Interviewer: How does an antibody grip a short, acidic helix whose carboxylates are already well served by water? That is the problem posed by this site on a Reelin domain-containing protein from Sistotremastrum.

The target is: MFSKIFITFIAAVAVTAQGIESGTLTQYTTIPSSFTCGDASGDGPVIAVSPDMLEEFGCGHTVTVFFGTGASATSATATIGQLDTGITSLGNIKGPIILFTALGATGPGPISVTWEP

The starting antibody Fv is: VH: QVQLQQSGPRLVRPSQTLSLTCAISGDSITTLLAGWSWIRQSPSRGLEWLGRTIWLGTFRNDYAVSVKSRITVNPDTSRNQFTLQLNSVTPEDTALYYCARTKKRRGSRGPAPFDYWGQGTLVTVSS VL: QSALTQPASVSGSPGQSITISCTGTSSDVGDYDYVNWYQQHPDKAPKVLLYEATKRASGVSSRFSGSKSGNTASLTISGLQAEDQADYHCSSALDRHTYVFGGGTKLTVL

In silico complex, binder last:
């Protein structure tokens, strides 16, 4: 068992340490024809985040997304490249179907995830 | 090189609106993740962040609670500048006013520091 | 009144090390690495020294270092020089997008 200083899996609060975020992953209804970050969106599946998370991490930042718990948990990498002003919970993200597939999940969500930079 | 040039009146009467302008050269007010802030300094209260505008594909404004009811920060993309309006000033608003930039760097986390500052404008609020 | 507490003044002699503290709460200092440090010489605008509590800004001497323990961030200046005589300010963020400053610390080099 390990945790960052003051980082815990606390229900109903966004992750407060600069380590792990918890929330939902929802599939893009339509993949944006151009991302907010443009060419700086990175190489992975591009995820959309809240305004605060885009400011926190910046464009092209690689994250690891986790789905499930325990021995059956899965993970996949993604990059931050899209702003979604409709995302008000800090840990909520949107992503393409290929991210769901990499996690062993199906769209359109929402599915519970954690993700870390 | 980024430069922030301030202008505006140095004497304002109580109850009036303090208005200052910060002109930007060497960068754009619409640079993604660049924030444009007003900060003031007085002997009694030190440095005090007042508010900002930030370009995230649209402008988002954030204000300090202490001045939120009186402050507006307005971006002007056509002139590449931003303004401070502080309404209903009192002598307690007498201070040295700075504009300053924050800019997110790749690989950094959290709110960026103020890396470029204007020259400062001493504003006196008195009758 | 500032949200972050700094000592009003510190002093040291050339060659010594000094430390300036910046104490806040878990939400502005303890839980996050949002603390920045600025040096300000008389009649000049502040200049960033450190960001993310410990990282040096470009061109800043390795004599300046930062640390954080609990709700207190610290700036340490080693090998104190006369040119280090200045005001030092810490800042942090509230809710990831608003800033607060400490009250400032006047460093005197004796």
């Amino acid at each position: 068992m390990f945790s960052k200083i003051f980082i815990t899996f606390i229900a109903a609060v966004a992750v407060t340490a600069q380590g792990i975020e918890s929330g939902t992953l929802t599939q893009y209804t339509t993949i944006p024809s151009s991302f907010t970050c443009g060419d700086a969106s990175g190489d992975g599946p591009v995820i959309a985040v809240s305004p605060d998370m885009l400011e926190e991490f910046g464009c092209g930042h690689t994250v690891t997304v986790f789905f499930g718990t325990g021995a059956s948990a899965t993970s996949a990498t993604a990059t931050i490249g899209q702003l979604d002003t409709g995302i008000t919970s800090l840990g909520n993200i949107k992503g393409p179907i290929i991210l769901f597939t990499a996690l062993g999940a199906t769209g359109p969500g929402p599915i519970s995830v954690t993700w870390e930079p | 090189q980024v430069q922030l040039q301030q202008s505006g009146p140095r004497l304002v009467r109580p109850s009036q609106t303090l208005s200052l302008t910060c002109a930007i050269s060497g960068d754009s007010i619409t640079t993604l993740l660049a924030g444009w802030s007003w900060i003031r300094q007085s002997p009694s209260r030190g440095l005090e962040w007042l508010g900002r505008t930030i370009w995230l594909g649209t402008f988002r404004n954030d204000y300090a609670v202490s001045v939120k009811s009186r402050i507006t920060v307005n971006p002007d993309t056509s002139r590449n500048q931003f303004t401070l309006q502080l309404n209903s000033v009192t002598p307690e608003d007498t201070a040295l006013y700075y504009c300053a930039r924050t800019k997110k760097r790749r690989g950094s986390r959290g709110p960026a520091p103020f890396d470029y500052w204007g020259q400062g404008t001493l504003v006196t609020v008195s009758s | 009144q500032s949200a972050l507490t700094q000592p009003a003044s510190v002093s040291g002699s050339p060659g010594q090390s000094i430390t300036i503290s910046c104490t806040g709460t878990s939400s502005d200092v303890g839980d996050y690495d949002y603390v920045n440090w600025y040096q300000q010489h008389p009649d000049k605008a502040p200049k960033v020294l450190l960001y993310e509590a410990t990282k040096r800004a470009s061109g800043v001497s390795s004599r300046f270092s930062g640390s954080k323990s609990g709700n207190t961030a610290s700036l340490t200046i080693s090998g104190l020089q006369a040119e280090d005589q200045a005001d030092y300010h810490c800042s942090s963020a509230l809710d990831r997008h608003t800033y607060v400053f400490g009250g400032g610390t006047k460093l005197t080099v004796l």

Designer: Structures and binding changes here are all computed, with nothing measured at the bench. H: and L: mark the binder's heavy and light chains, each numbered sequentially, and target residues have no prefix. At the start, H:Arg60, H:Arg52 and L:Arg96 form salt bridges with the helix's Asp52, Glu55 and Glu56, respectively.

Interviewer: What is expected from the first step, H:Arg60His + H:Arg109Met + L:Asp95Arg + L:Arg96Glu?

Designer: Much diminished binding is predicted, with no reliable pose. The arginines pairing with Asp52 and Glu56 are gone, and L:Glu96 may repel Glu56, though no single mutation can be blamed.

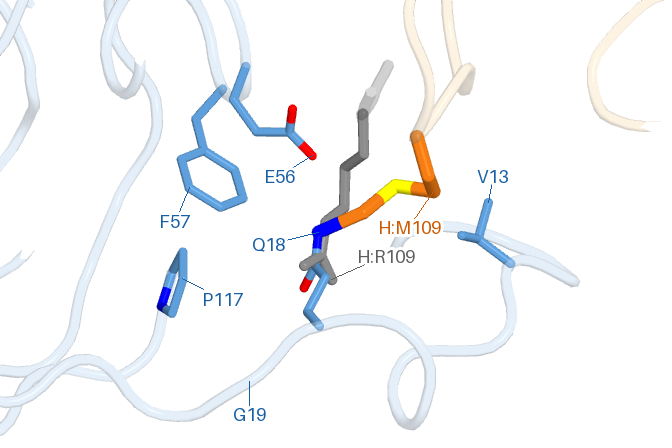
H:Arg109Met is shown with the old side chain gray, the new one orange, and target residues including Gln18, Glu56 and Phe57 blue. Only one of the repeated predictions is pictured each time, with dashes for its possible hydrogen bonds; the text follows the consensus of the predictions, so the two can differ.

Interviewer: Is the interaction likely to be reinforced by H:Leu56Asp + H:Arg109Met + L:Gly30Ser + L:Tyr34His?

Designer: No, it is expected to be badly undermined. In the starting design, L:Tyr34 hydrogen-bonds to Glu56, while H:Arg109 bonds to the Gln18 backbone and rests against Phe57. Disturbing these may be costly, as may adding an acid near an acidic site, but the variant's placement is uncertain.

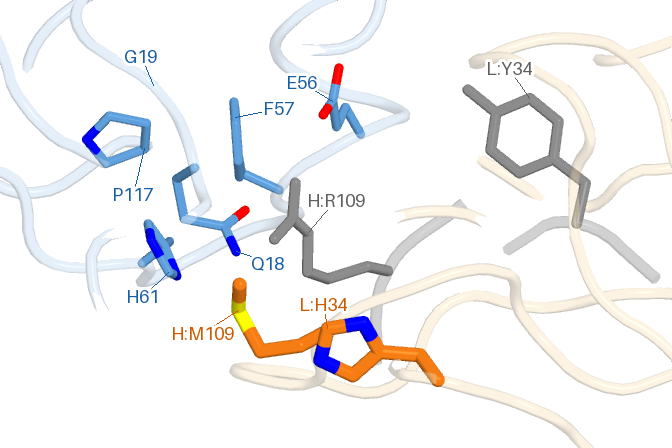
H:Arg109Met + L:Tyr34His is shown near Gln18, Glu56 and Phe57.

Interviewer: Does H:Leu32Trp + H:Lys104Met + H:Arg109Trp + H:Gly110His weaken the interaction?

Designer: Yes, it is predicted to weaken sharply, leaving no dependable pose. Three of the replaced residues, all in CDR-H3, make hydrogen bonds to the target's backbone, and H:Leu32 lies against Cys37. Lost charge and added bulk are both plausible causes.

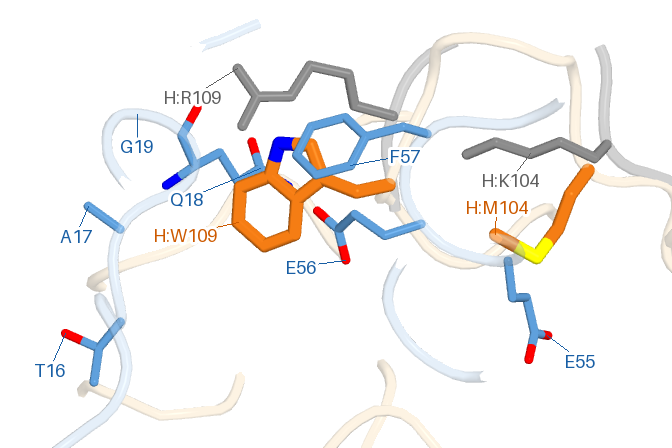
H:Arg109Trp + H:Lys104Met is overlaid on the earlier pose beside Gln18, Glu55, Glu56 and Phe57.

Interviewer: What should we expect from H:Gly110Arg alone?

Designer: The prediction is diminished binding. The glycine shares a backbone hydrogen bond with Glu56, and a side chain may hinder that close approach. The new contacts cannot be read with confidence.

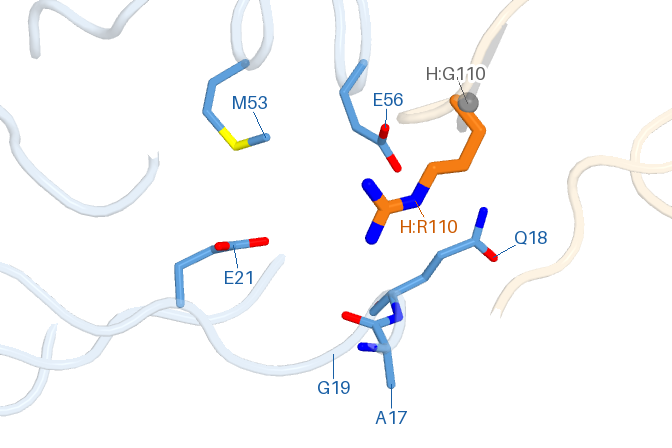
H:Gly110Arg is overlaid on the earlier pose near Gln18, Glu21 and Glu56.

Interviewer: Is H:Lys104Arg + H:Gly110Arg + L:Tyr32Leu + L:His97Arg likely to reinforce binding?

Designer: No, it is expected to undermine binding severely, with no clear docking. It repeats the unfavorable glycine replacement, alters the lysine that bonds to the Glu55 and Glu56 backbone, and removes a ring from beside Gln18. The part played by L:His97Arg, near Asp52, cannot be separated out.

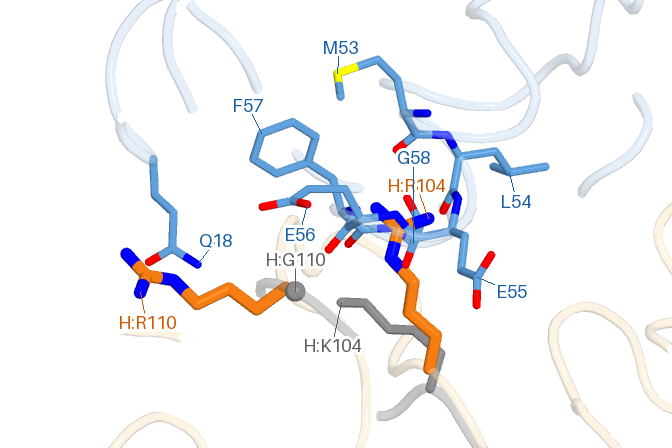
H:Lys104Arg + H:Gly110Arg is overlaid on the earlier pose around Glu55, Glu56 and Phe57.

Interviewer: Does L:Gly30Ser weaken the interaction?

Designer: No, predicted binding is essentially unaffected. Neither residue makes steady contact from this CDR-L1 position. The pose does shift: H:Lys104 loses its contacts with Glu55 and Gly58, and H:Gly110 its bond to Glu56. The contacts don't explain why this costs so little. The starting design remains the current lead.

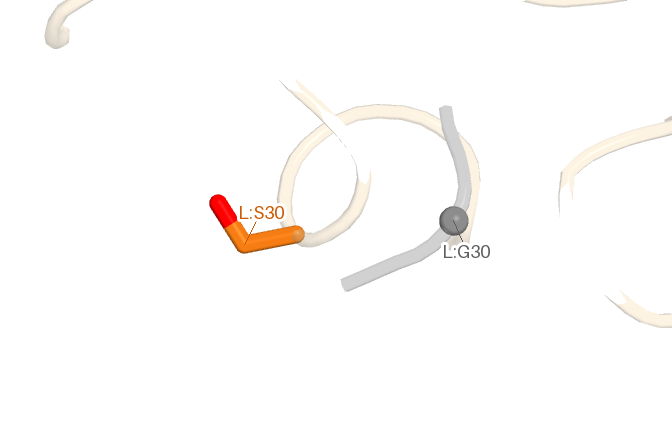
L:Gly30Ser is shown with the old binder laid onto the new pose and no target residue close enough to draw.

Interviewer: What is the outlook for H:Leu32Val + H:Leu33Ile + H:Arg52Tyr + H:Leu56Gln?

Designer: Predicted binding is far weaker, and there is no trustworthy pose. Tyrosine cannot replace the salt bridge to Glu55. Valine and isoleucine, which branch near the backbone, may also fit poorly where the CDR-H1 leucines meet Cys37, Leu54, Glu55 and Gly58.

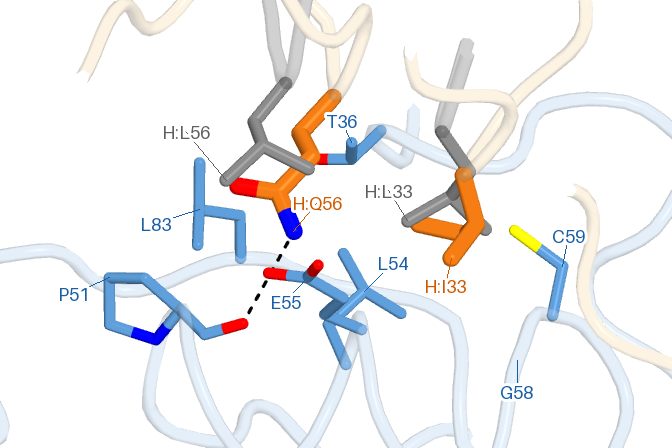
H:Leu33Ile + H:Leu56Gln is shown with Pro51, Leu54, Glu55 and Leu83.

Interviewer: Would H:Leu33His + L:Gly30Asp + L:Tyr32Phe + L:Tyr34Asn reinforce the interaction?

Designer: No, the modelled interaction is greatly undermined. A polar ring replaces the leucine against Leu54, and asparagine may be too short to reach Glu56 as L:Tyr34 does. Without a settled pose, both explanations are inferences.

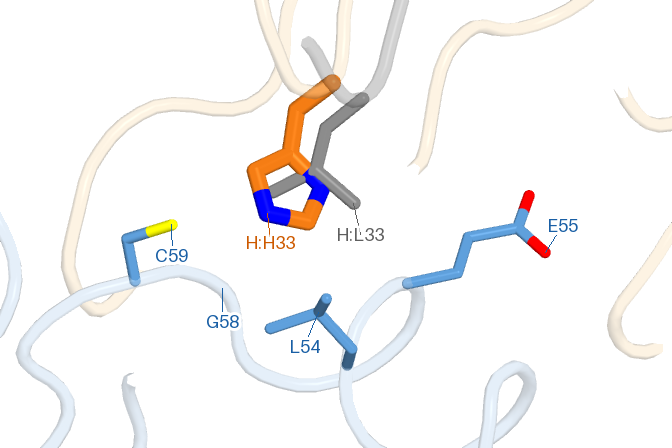
H:Leu33His is shown beside Leu54, Glu55, Gly58 and Cys59.

Interviewer: Does H:Arg52Glu weaken binding?

Designer: Yes, drastically in the prediction, which finds no convincing arrangement. The CDR-H2 partner of Glu55 becomes an acid itself, presumably turning attraction into repulsion.

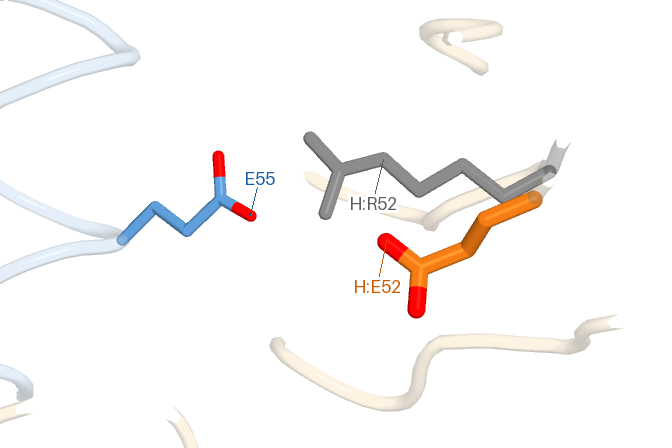
H:Arg52Glu is shown with Glu55.

Interviewer: What is the expected outcome of H:Lys104Tyr?

Designer: A large predicted loss of binding, with the pose unresolved. The lysine hydrogen-bonds to the backbone of Glu55 and Glu56 and lies along Phe57 and Gly58. A flexible, positive side chain suits the exposed carbonyls at a helix's end, and a rigid, neutral ring probably cannot imitate it.

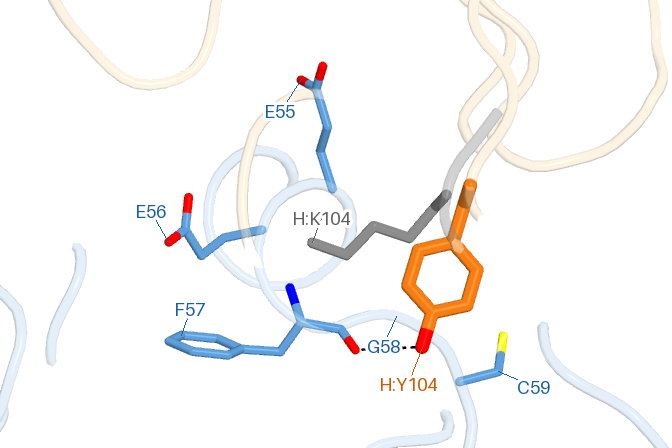
H:Lys104Tyr is shown alongside Glu55, Glu56, Phe57 and Gly58.

Interviewer: Is the interaction likely to be reinforced by H:Gly57Leu?

Designer: Yes, it is predicted to be reinforced. This CDR-H2 glycine has no lasting contact, whereas leucine reaches Thr36 and Leu83, and H:Arg60 now also leans on Pro51. Covering that largely nonpolar patch while keeping the salt bridges plausibly explains the gain. This becomes the current lead.

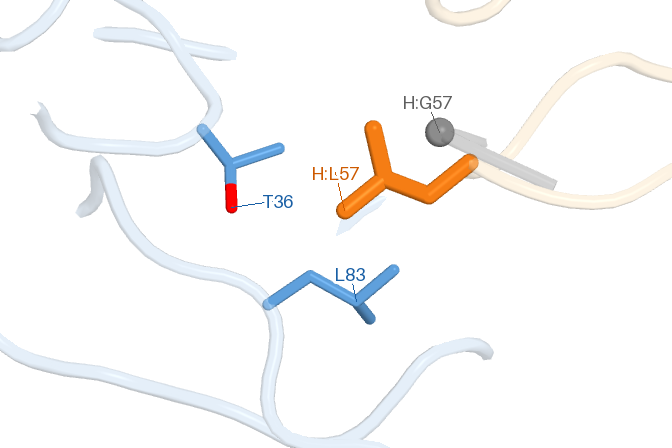
H:Gly57Leu is shown with Thr36 and Leu83.

Interviewer: Does H:Arg52Lys + L:Asp31Tyr + L:Ala93Gly + L:His97Arg weaken that lead's interaction?

Designer: No, the modelled interaction tightens, and all four mutations carry forward. L:His97 only grazes Asp52 and Glu55, but L:Arg97 forms a salt bridge with Asp52. H:Lys52 keeps the bridge to Glu55, which H:Arg60 now joins. L:Tyr31 merely brushes the target, and L:Gly93 has no steady contact.

In exchange, L:Tyr34 lets go of Glu56, H:Lys104 loses its bond to the Glu55 backbone, and H:Asp62 comes near the like-charged Glu55. The added charge pairs may outweigh these costs, but no mutation is isolated.

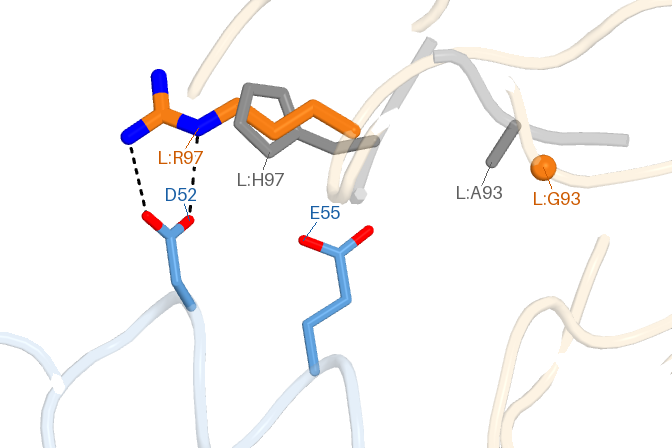
L:His97Arg + L:Ala93Gly is shown with Asp52 and Glu55.

Interviewer: What is expected of H:Ser108Gly?

Designer: Predicted binding improves, so it joins the current lead. Both residues only skim Glu56 and Phe57, and glycine adds a faint touch on His61. That hardly explains the gain, though glycine's flexibility may help CDR-H3 settle.

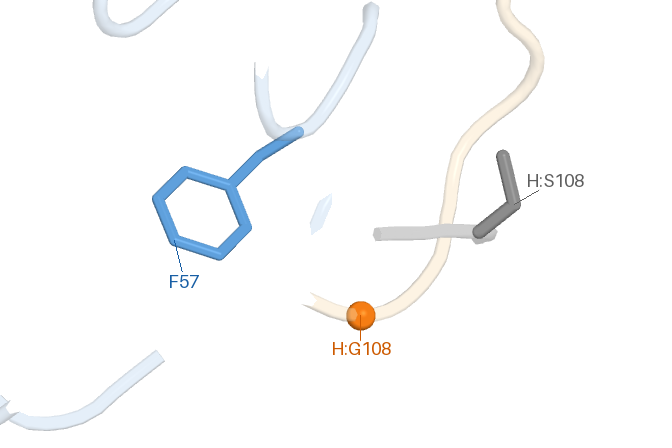
H:Ser108Gly is shown near Phe57, with the old binder laid onto the new pose.

Interviewer: Is H:Arg109Met, by itself, likely to reinforce binding?

Designer: No, it is expected to undermine binding. In the current lead, this arginine forms salt bridges with Glu21 and Glu56. Methionine keeps the packing against Glu56 and Phe57 but loses both bridges, and the backbone bond from H:Gly107 to Phe57 goes too. Packing alone seems insufficient here.

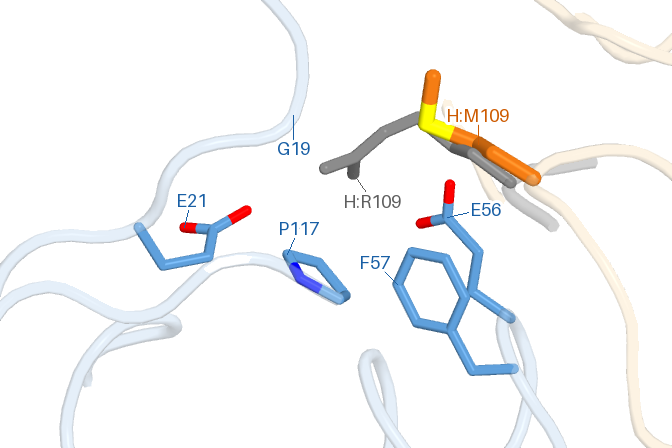
H:Arg109Met is shown among Glu21, Glu56 and Phe57.

Interviewer: Does H:Leu32Asn + H:Leu33Tyr + H:Leu56Val + L:Tyr31Ser weaken the interaction?

Designer: Yes, a steep weakening is predicted, with no credible pose. H:Leu32 sits against Thr36 and Cys37, and H:Leu33 against Leu54, Glu55 and Gly58. A polar amide and a larger ring may spoil that fit. The other two positions make little or no contact, but cannot be cleared.

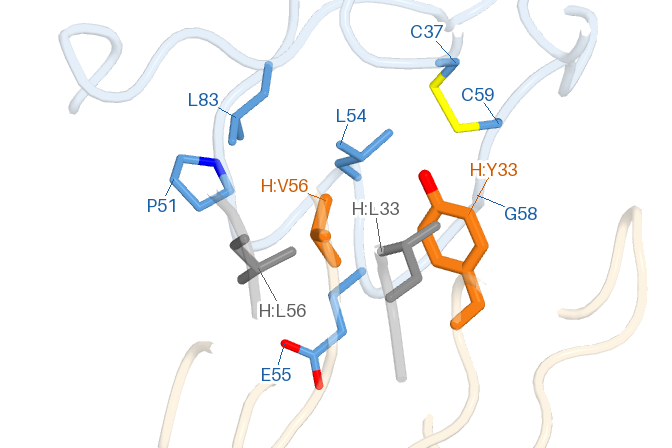
H:Leu33Tyr + H:Leu56Val is shown with Pro51, Leu54, Glu55 and Gly58.

Interviewer: What is the expected effect of H:Arg60Gly?

Designer: Computed binding is diminished. The arginine bridges both Asp52 and Glu55, and glycine reaches neither. Their other positive partners apparently do not make up the difference.

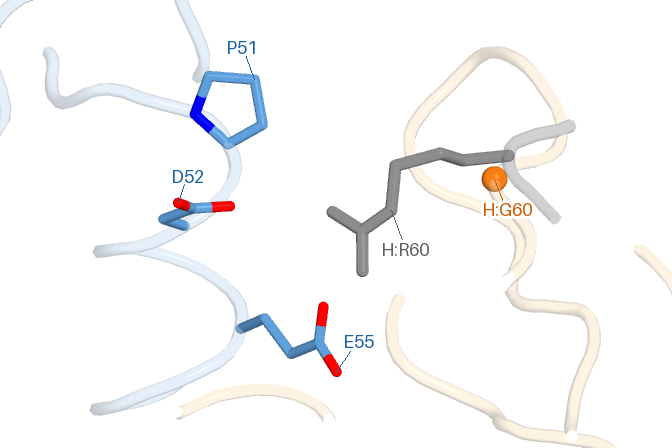
H:Arg60Gly is shown beside Pro51, Asp52 and Glu55.

Interviewer: Which design comes out best overall?

Designer: The one carrying H:Arg52Lys + H:Gly57Leu + H:Ser108Gly + L:Asp31Tyr + L:Ala93Gly + L:His97Arg. Its interface is confidently modelled, and it is predicted to bind far better than the start.

Its sequence is: VH: QVQLQQSGPRLVRPSQTLSLTCAISGDSITTLLAGWSWIRQSPSRGLEWLGKTIWLLTFRNDYAVSVKSRITVNPDTSRNQFTLQLNSVTPEDTALYYCARTKKRRGGRGPAPFDYWGQGTLVTVSS VL: QSALTQPASVSGSPGQSITISCTGTSSDVGYYDYVNWYQQHPDKAPKVLLYEATKRASGVSSRFSGSKSGNTASLTISGLQAEDQADYHCSSGLDRRTYVFGGGTKLTVL

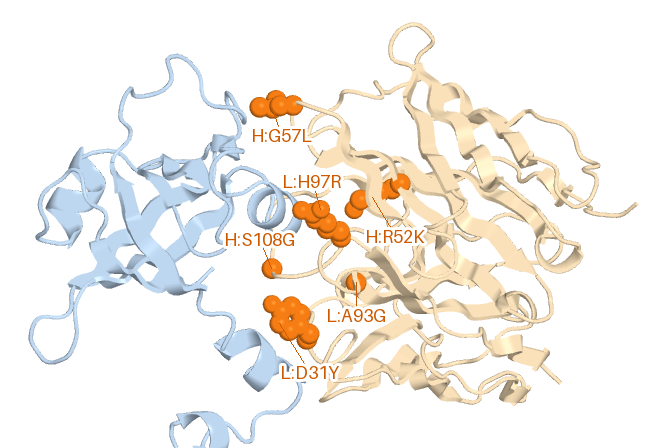
The whole final complex is shown with the target pale blue, the binder pale orange, and side chains that differ from the start as orange spheres.

Interviewer: So what does this target want from a binder?

Designer: The predictions favor positive side chains placed around its acids: H:Lys52 at Glu55, H:Arg60 across Asp52 and Glu55, L:Arg97 at Asp52, L:Arg96 at Glu56, and H:Arg109 between Glu21 and Glu56. Beside them, they favor leucines, with H:Leu32, H:Leu33 and H:Leu57 covering Thr36, Cys37, Leu54 and Leu83. In CDR-H3, they favor H:Lys104 bonding to the helix backbone, along with the small H:Gly108 and H:Gly110.

They disfavor reversing or removing the paired charges, putting an aromatic ring in place of H:Lys104 and, less certainly, reshaping the CDR-H1 leucines. Nor is positive charge welcome everywhere, as H:Gly110Arg suggests: it seems to need both a partner and room to reach it.